Interviewer: The target is a bacterial molybdopterin synthase sulfur carrier subunit: MTVKVNISYFAWLRERAGVETEQFETSAQTPAQLWTELDARHDFNTERRHLKVAVNDAFSSWDASLADGDRIVFIPPVSGG

The starting binder is a nanobody of 126 residues: DVQLVESGGGLVQAGGSLRLSCAASGFTISSNYMYWGRQAPGKGREWVSGINARRGRTAYASSVKGRFTISRDNAKNTLYLQMNNLKPEDTALYYCVKERPGSGAYRSYSFDDLYWGQGTQVTVSS

The predicted pose of the binder on its target:
């Protein structure tokens, strides 16, 4: 089954993706599977262990079940500055 | 016009190998994110493997990683999927996909925004 999710990117992920948000139809069942697909798509070249994920405004496990309409945010590490 | 023509499917015994081809026209595959999807009987579409336009990095669904290899030949404008150690659960209609470019700060990647071919049937007997 596929779901449509709304993905927001921040910081350097946003610059790499070239978009702030995207609606994405996917067969991924979890944020981990979704990240694998998005990394291939945007060439983020970043393993998910370096990120946090939020689903519907709450931090989520990478193995949570995705649902149609979910709002997903990938949160990169903050660079020193 | 964008066209995608898949070929290389067939009937194969478990443990066997097949190489799928997707001949593309109307666009340059190296300038686009390309992927293989599949649809098994009675099931929804599944993303299998993708290849990125920028550096040609590849990624795979966990169910096929280590067994399938996506590649492209830019001179022939053709996408490939090498499938090794095939299993009955790999039985599906396989299709290659090009997505329509988005615009602005918001982008949508629904089935309405996809270009895909007729597909090529892969059937793996036990």
């Amino acid at each position: 089954m596929t779901v449509k999710v709304n993905i927001s990117y921040f910081a350097w992920l946003r610059e790499r993706a070239g978009v702030e948000t995207e609606q994405f139809e996917t067969s991924a069942q979890t944020p981990a599977q979704l990240w694998t697909e998005l990394d291939a798509r945007h060439d983020f070249n970043t393993e998910r262990r370096h990120l946090k994920v939020a689903v519907n405004d709450a931090f989520s496990s990478w193995d949570a079940s995705l649902a149609d309409g979910d709002r997903i945010v990938f949160i990169p590490p903050v660079s020193g500055g | 016009d964008v066209q995608l023509v898949e070929s290389g499917g067939g009937l194969v015994q478990a443990g066997g190998s097949l190489r799928l081809s997707c001949a593309a026209s109307g666009f340059t595959i190296s300038s686009n994110y390309m992927y293989w999807g599949r649809q098994a009987p009675g099931k929804g579409r599944e993303w299998v493997s993708g290849i990125n336009a920028r550096r040609g990095r590849t990624a795979y669904a966990s169910s096929v990683k280590g067994r399938f290899t996506i590649s492209r030949d830019n001179a022939k404008n053709t996408l490939y999927l090498q499938m090794n150690n095939l299993k009955p659960e790999d039985t599906a209609l396989y299709y290659c996909v090009k997505e329509r470019p988005g615009s602005g700060a918001y982008r949508s990647y629904s089935f309405d925004d996809l270009y895909w071919g007729q597909g090529t049937q892969v059937t793996v007997s036990s």

Where do they meet?

Designer: With each chain numbered sequentially, not by an antibody scheme, the binder's CDR3 loop pairs backbone to backbone with target residues E20 to E25, mostly a strand. CDR1 and CDR2 sit against the target helix carrying D39, A40 and R41, and the following loop with D43. The binder's framework adds W47, beside target S27, T36 and E37. Nothing here is measured in a lab: every structure and effect is computed.

Interviewer: In which direction does Y33S shift the binder's affinity?

Designer: Downward; predicted affinity drops sharply. Y33 in CDR1 rests against target A40 and R41, and with serine there is no reliably placed complex. Such a small side chain probably cannot cover that part of the helix. The starting design remains our reference, the best so far.

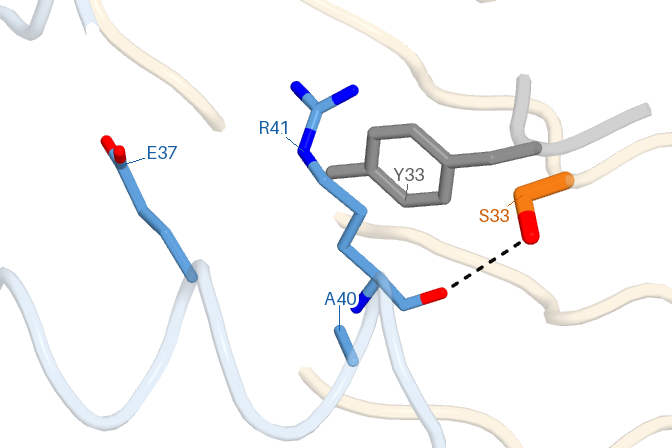
Y33S beside target E37, A40 and R41, with the old side chain gray, the new one orange and target residues blue. In every panel, a dashed line is a polar contact in that particular model; the description keeps to bonds found in a majority of the models.

Interviewer: Does S108K make a better or a worse binder?

Designer: Neither; the mutant is predicted to be comparable. S108 in CDR3 hydrogen-bonds to target Q23, which lysine only brushes. Elsewhere, binder R57 gains a hydrogen bond to target N45, but there is no net benefit, so serine stays.

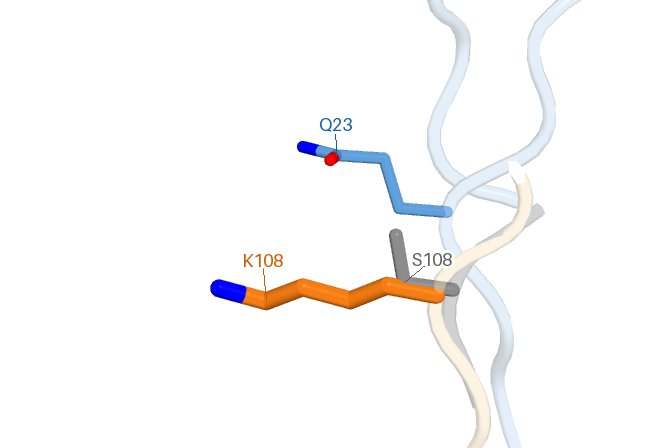
S108K next to target Q23.

Interviewer: Judge A105K: does binding drop?

Designer: No, it is predicted to climb. A105 in CDR3 makes a backbone hydrogen bond with target E20. Lysine keeps it, adds another with target T21, and lies against E20 in a salt bridge. The complementary charge and extended backbone pairing plausibly both help. This mutant becomes the reference.

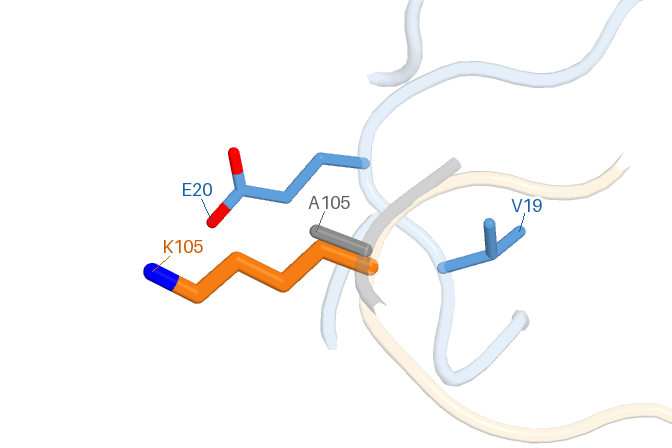
A105K with target V19 and E20.

Interviewer: Does R54K improve, impair or maintain binding?

Designer: It is expected to improve it. R54 in CDR2 hydrogen-bonds to the backbone of target R16, with their positive charges close together. Lysine loses the bond and still sits near that charge, so the contacts leave the gain unexplained. R54K joins A105K in the reference.

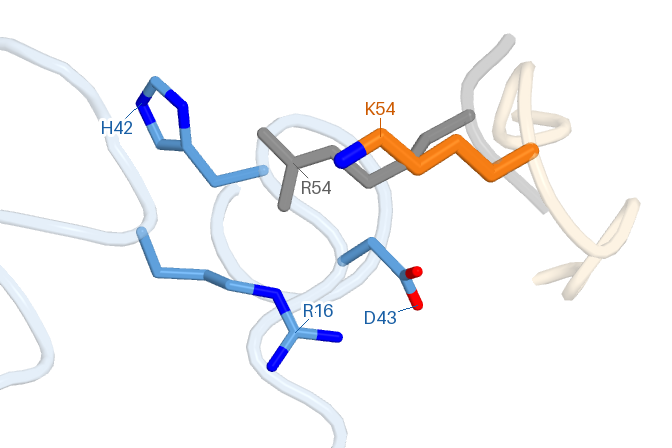
R54K near target R16, H42 and D43.

Interviewer: Rate S110N: helps, hurts or neutral?

Designer: It hurts, in the prediction. S110 in CDR3 hydrogen-bonds to target E25, whereas asparagine only grazes target K4, Q23 and E25. Asparagine can donate hydrogen bonds too, but the shorter serine seems to put its donor in a better place. Serine is retained.

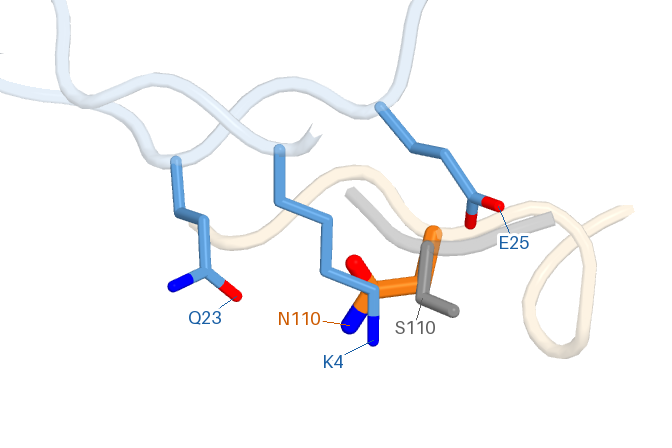
S110N among target K4, Q23 and E25.

Interviewer: Which way does S108I move affinity?

Designer: Neither way; computed affinity is about unchanged. Isoleucine gives up the serine's hydrogen bond to target Q23 and hardly meets that residue. As with lysine, this suggests the bond contributes little. The reference stands.

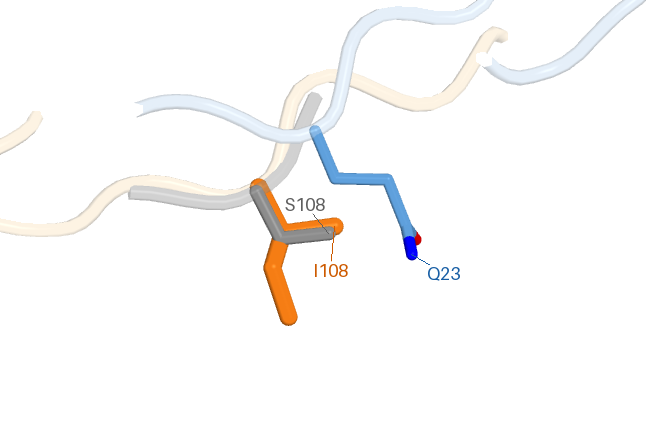
S108I beside target Q23.

Interviewer: Is the binder better or worse with Y106R?

Designer: Worse, by prediction. In this reference, Y106 in CDR3 lies against target T21 and hydrogen-bonds to target E20. Arginine keeps only a faint contact with T21 and forms no salt bridge with E20, despite its charge. Losing the tyrosine's contacts may explain the cost, and the replacement is dropped.

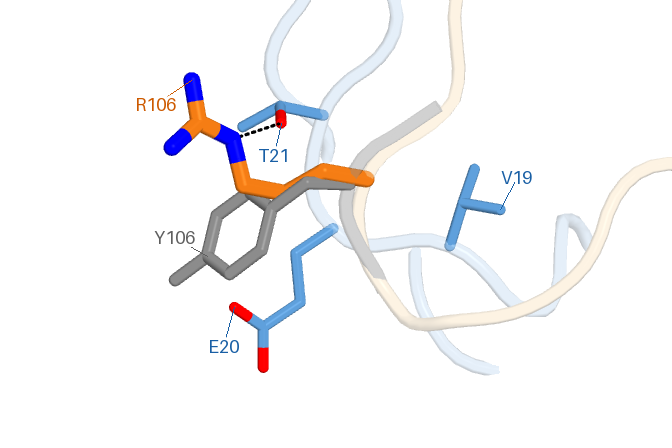
Y106R alongside target V19, E20 and T21.

Interviewer: Does binding drop with A59L?

Designer: Yes, predicted binding drops steeply. A59 in CDR2 only skims target T36 and A40, and the leucine mutant has no dependable pose. Light contact need not mean spare room: leucine may be too bulky to fit against the helix. Alanine stays.

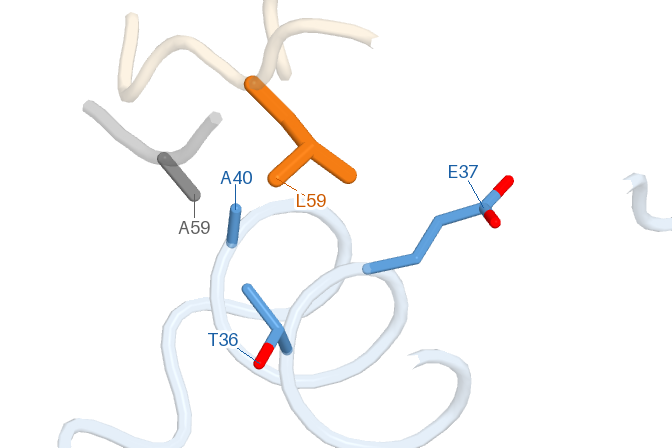
A59L facing target T36, E37 and A40.

Interviewer: What is your estimate for R107F: improved, impaired or maintained?

Designer: Greatly impaired, as modelled. R107 in CDR3 hydrogen-bonds to the backbone of target G18, rests on V19, and pairs its own backbone with T21 and Q23. Phenylalanine leans toward target E22 and R41, keeping only the Q23 pairing, and binder K105 also loses its bond to T21. Arginine appears to help hold the loop along the strand, and it is kept.

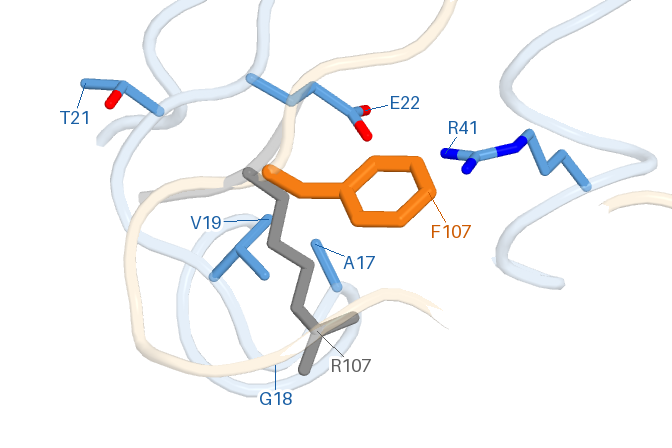
R107F with target A17, G18, V19, T21, E22 and R41.

Interviewer: Does F111N help, hurt or make no difference?

Designer: It hurts predicted binding badly. F111 in CDR3 lies against target T2 and E25, with a backbone hydrogen bond to E25. With asparagine, no convincing complex emerges. A small polar amide probably cannot replace the ring's broad packing surface, so the reference is unchanged.

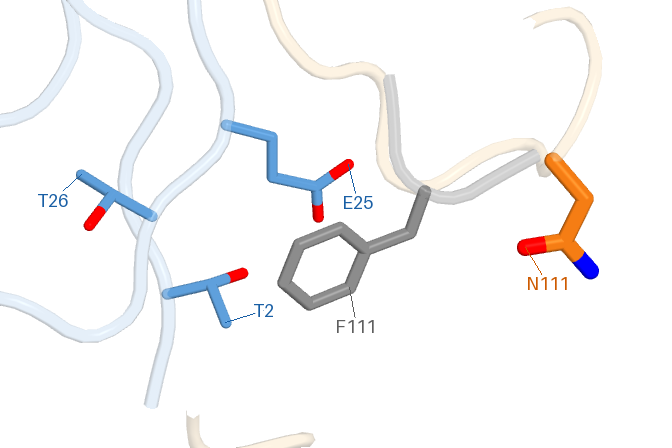
F111N laid onto the earlier design's pose, near target T2, E25 and T26.

Interviewer: Predict the direction for Y33F.

Designer: Downward; expected affinity falls a long way. Phenylalanine sits against target A40 and R41 just as tyrosine does, so the contacts do not account for it. The missing hydroxyl is the only chemical difference, which implies that it matters even without an evident partner. Tyrosine stays.

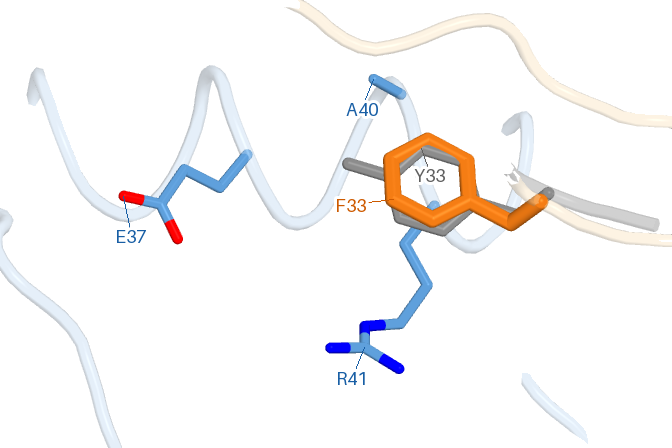
Y33F against target E37, A40 and R41.

Interviewer: Would Y109L give a better or a worse binder?

Designer: A worse one is predicted. Y109 in CDR3 pairs its backbone with target Q23 and E25, packs against F24 and R41, and hydrogen-bonds to R41. Leucine preserves the pairing and packing but loses that last bond, a plausible cause. A new salt bridge from binder R107 to target E22 does not make up the difference, and the mutant is set aside.

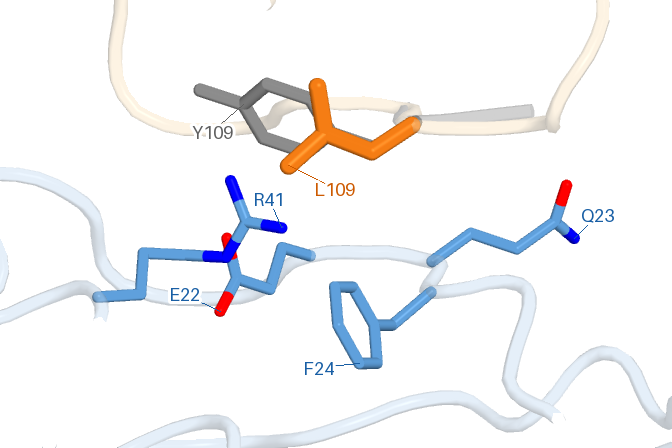
Y109L with target E22, Q23, F24 and R41.

Interviewer: Judge N52L: does binding fall?

Designer: Yes, computed binding falls heavily. N52 in CDR2 hydrogen-bonds to the backbone of target A40 and R41 and touches D43. Leucine leaves the binder's placement uncertain. Backbone groups at the end of a helix often need polar partners, a role leucine cannot fill, which may be the reason. Asparagine remains.

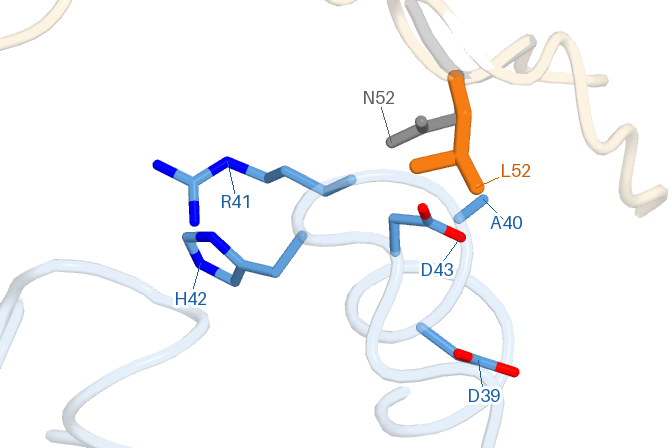
N52L laid onto the earlier design's pose, by target D39, A40, R41, H42 and D43.

Interviewer: Should Y33I improve, impair or maintain binding?

Designer: It is predicted to impair it severely. Where tyrosine covers target A40 and R41, isoleucine yields no trustworthy arrangement. Taken with serine and phenylalanine, this suggests that a hydroxyl, a ring or hydrophobic bulk alone is insufficient. The reference keeps Y33.

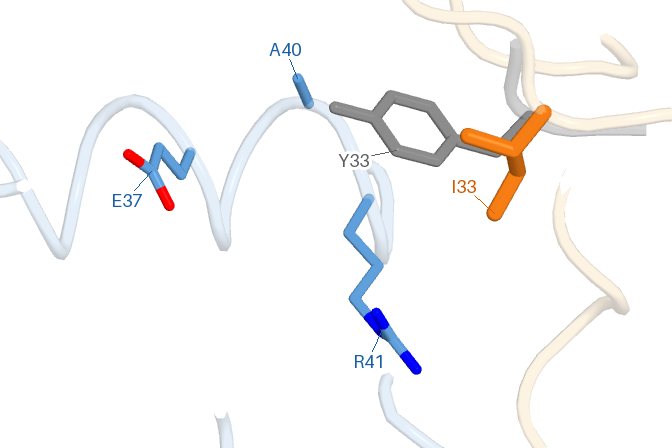
Y33I near target E37, A40 and R41.

Interviewer: How do you rate L114D: helpful, harmful or neutral?

Designer: Helpful, by a large predicted margin. L114 in CDR3 has no consistent contact with the target, while aspartate forms a salt bridge with target R41. Binder S62, in the framework, also gains a hydrogen bond to target Q33. The benefit plausibly comes from offering a negative charge to an arginine the binder already surrounds. This mutant becomes the reference.

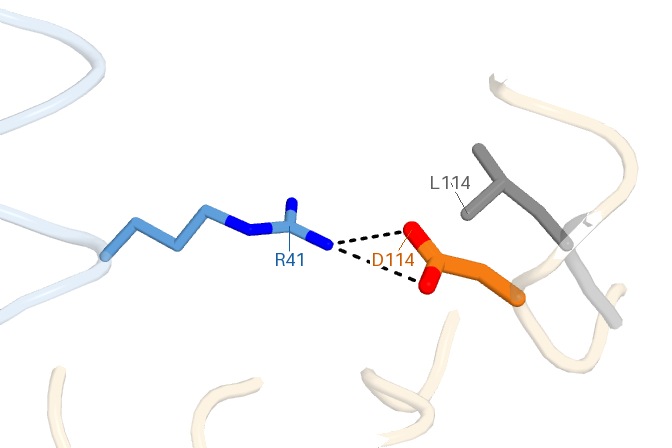
L114D with target R41.

Interviewer: Where does Y109I take affinity?

Designer: Downward, according to the prediction. Like leucine, isoleucine keeps the backbone pairing with target Q23 and E25 and the packing against F24 and R41, but loses the hydrogen bond to R41. Binder R107 gains a bond to the backbone of target A17 without rescuing it. Both replacements point to tyrosine's hydroxyl, perhaps with its ring, so Y109 stays.

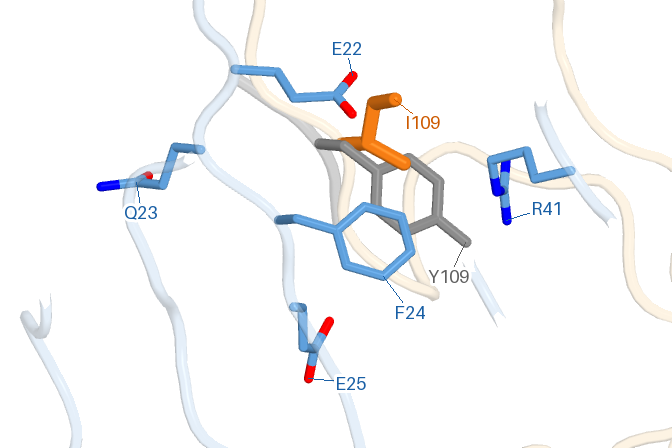
Y109I among target E22, Q23, F24, E25 and R41.

Interviewer: Does E99Q leave the binder better or worse?

Designer: Neither; modelled binding stays comparable. E99 in CDR3 packs against target R41 and forms a salt bridge with it, and glutamine keeps only the packing. Binder D114 may make that charge dispensable, though no mutant tests E99Q without it. The replacement is not adopted.

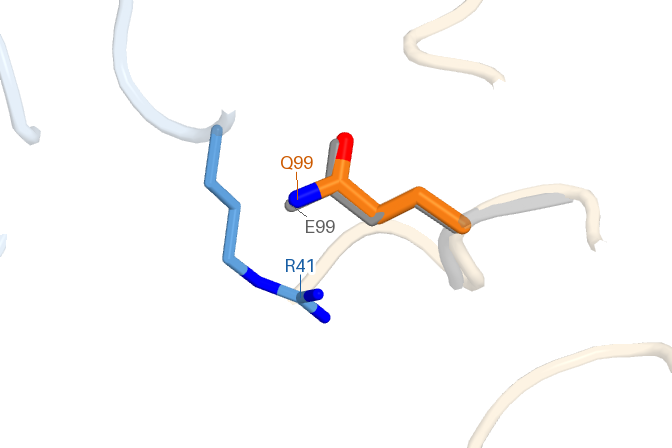
E99Q beside target R41.

Interviewer: On the present reference, does Y106R lower binding?

Designer: No, predicted binding holds steady. Here Y106 only rests on target T21, and arginine lightly brushes target V19 and T21. The tyrosine has no hydrogen bond to target E20 to lose in this reference, which may be why the same replacement is costly earlier and tolerated now. Tyrosine is kept.

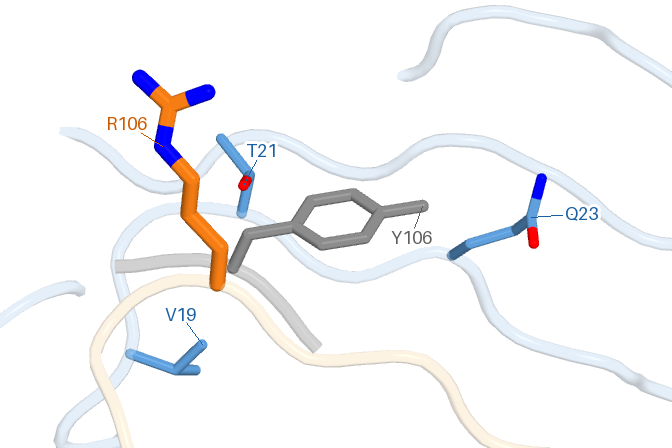
Y106R near target V19, T21 and Q23.

Interviewer: And does S108I improve, impair or maintain binding on this reference?

Designer: It is expected to maintain it. The hydrogen bond to target Q23 again gives way to a glancing contact at no clear cost, and the reference stays as it is.

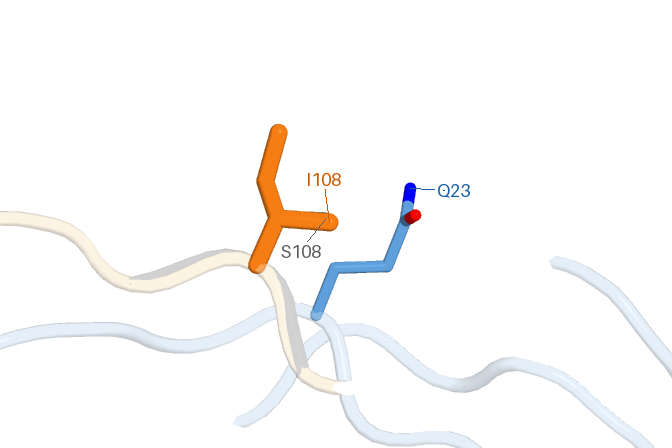
S108I with target Q23.

Interviewer: Which design comes out best overall?

Designer: The one carrying R54K, A105K and L114D, which has a confidently modelled interface and is predicted to bind far better than the start: DVQLVESGGGLVQAGGSLRLSCAASGFTISSNYMYWGRQAPGKGREWVSGINAKRGRTAYASSVKGRFTISRDNAKNTLYLQMNNLKPEDTALYYCVKERPGSGKYRSYSFDDDYWGQGTQVTVSS

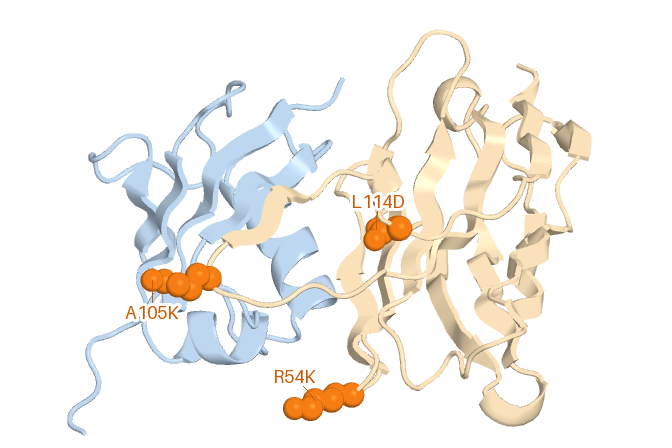
The whole final complex, with the target pale blue, the binder pale orange and the side chains that differ from the start as orange spheres.

Interviewer: What does this target want from a binder?

Designer: The predictions favor a CDR3 paired along target E20 to E25, with lysine at binder position 105, arginine at 107, serine at 110 and phenylalanine at 111. K105 retains its added backbone bond in the final design, though not its salt bridge. Around target R41, they favor tyrosines at binder positions 33 and 109 and, for the largest gain, aspartate at 114. In CDR2 they prefer a polar asparagine at 52, a small alanine at 59 and, for unclear reasons, lysine over arginine at 54.

Binder position 108 tolerates both replacements tried, while 99 and 106 each tolerate one in the final design. The predictions argue against adding bulk at 59, putting hydrophobic residues at 52 or 107, lengthening S110 to asparagine, or trimming the aromatic side chains at 33, 109 and 111. At position 33, that includes removing just the hydroxyl.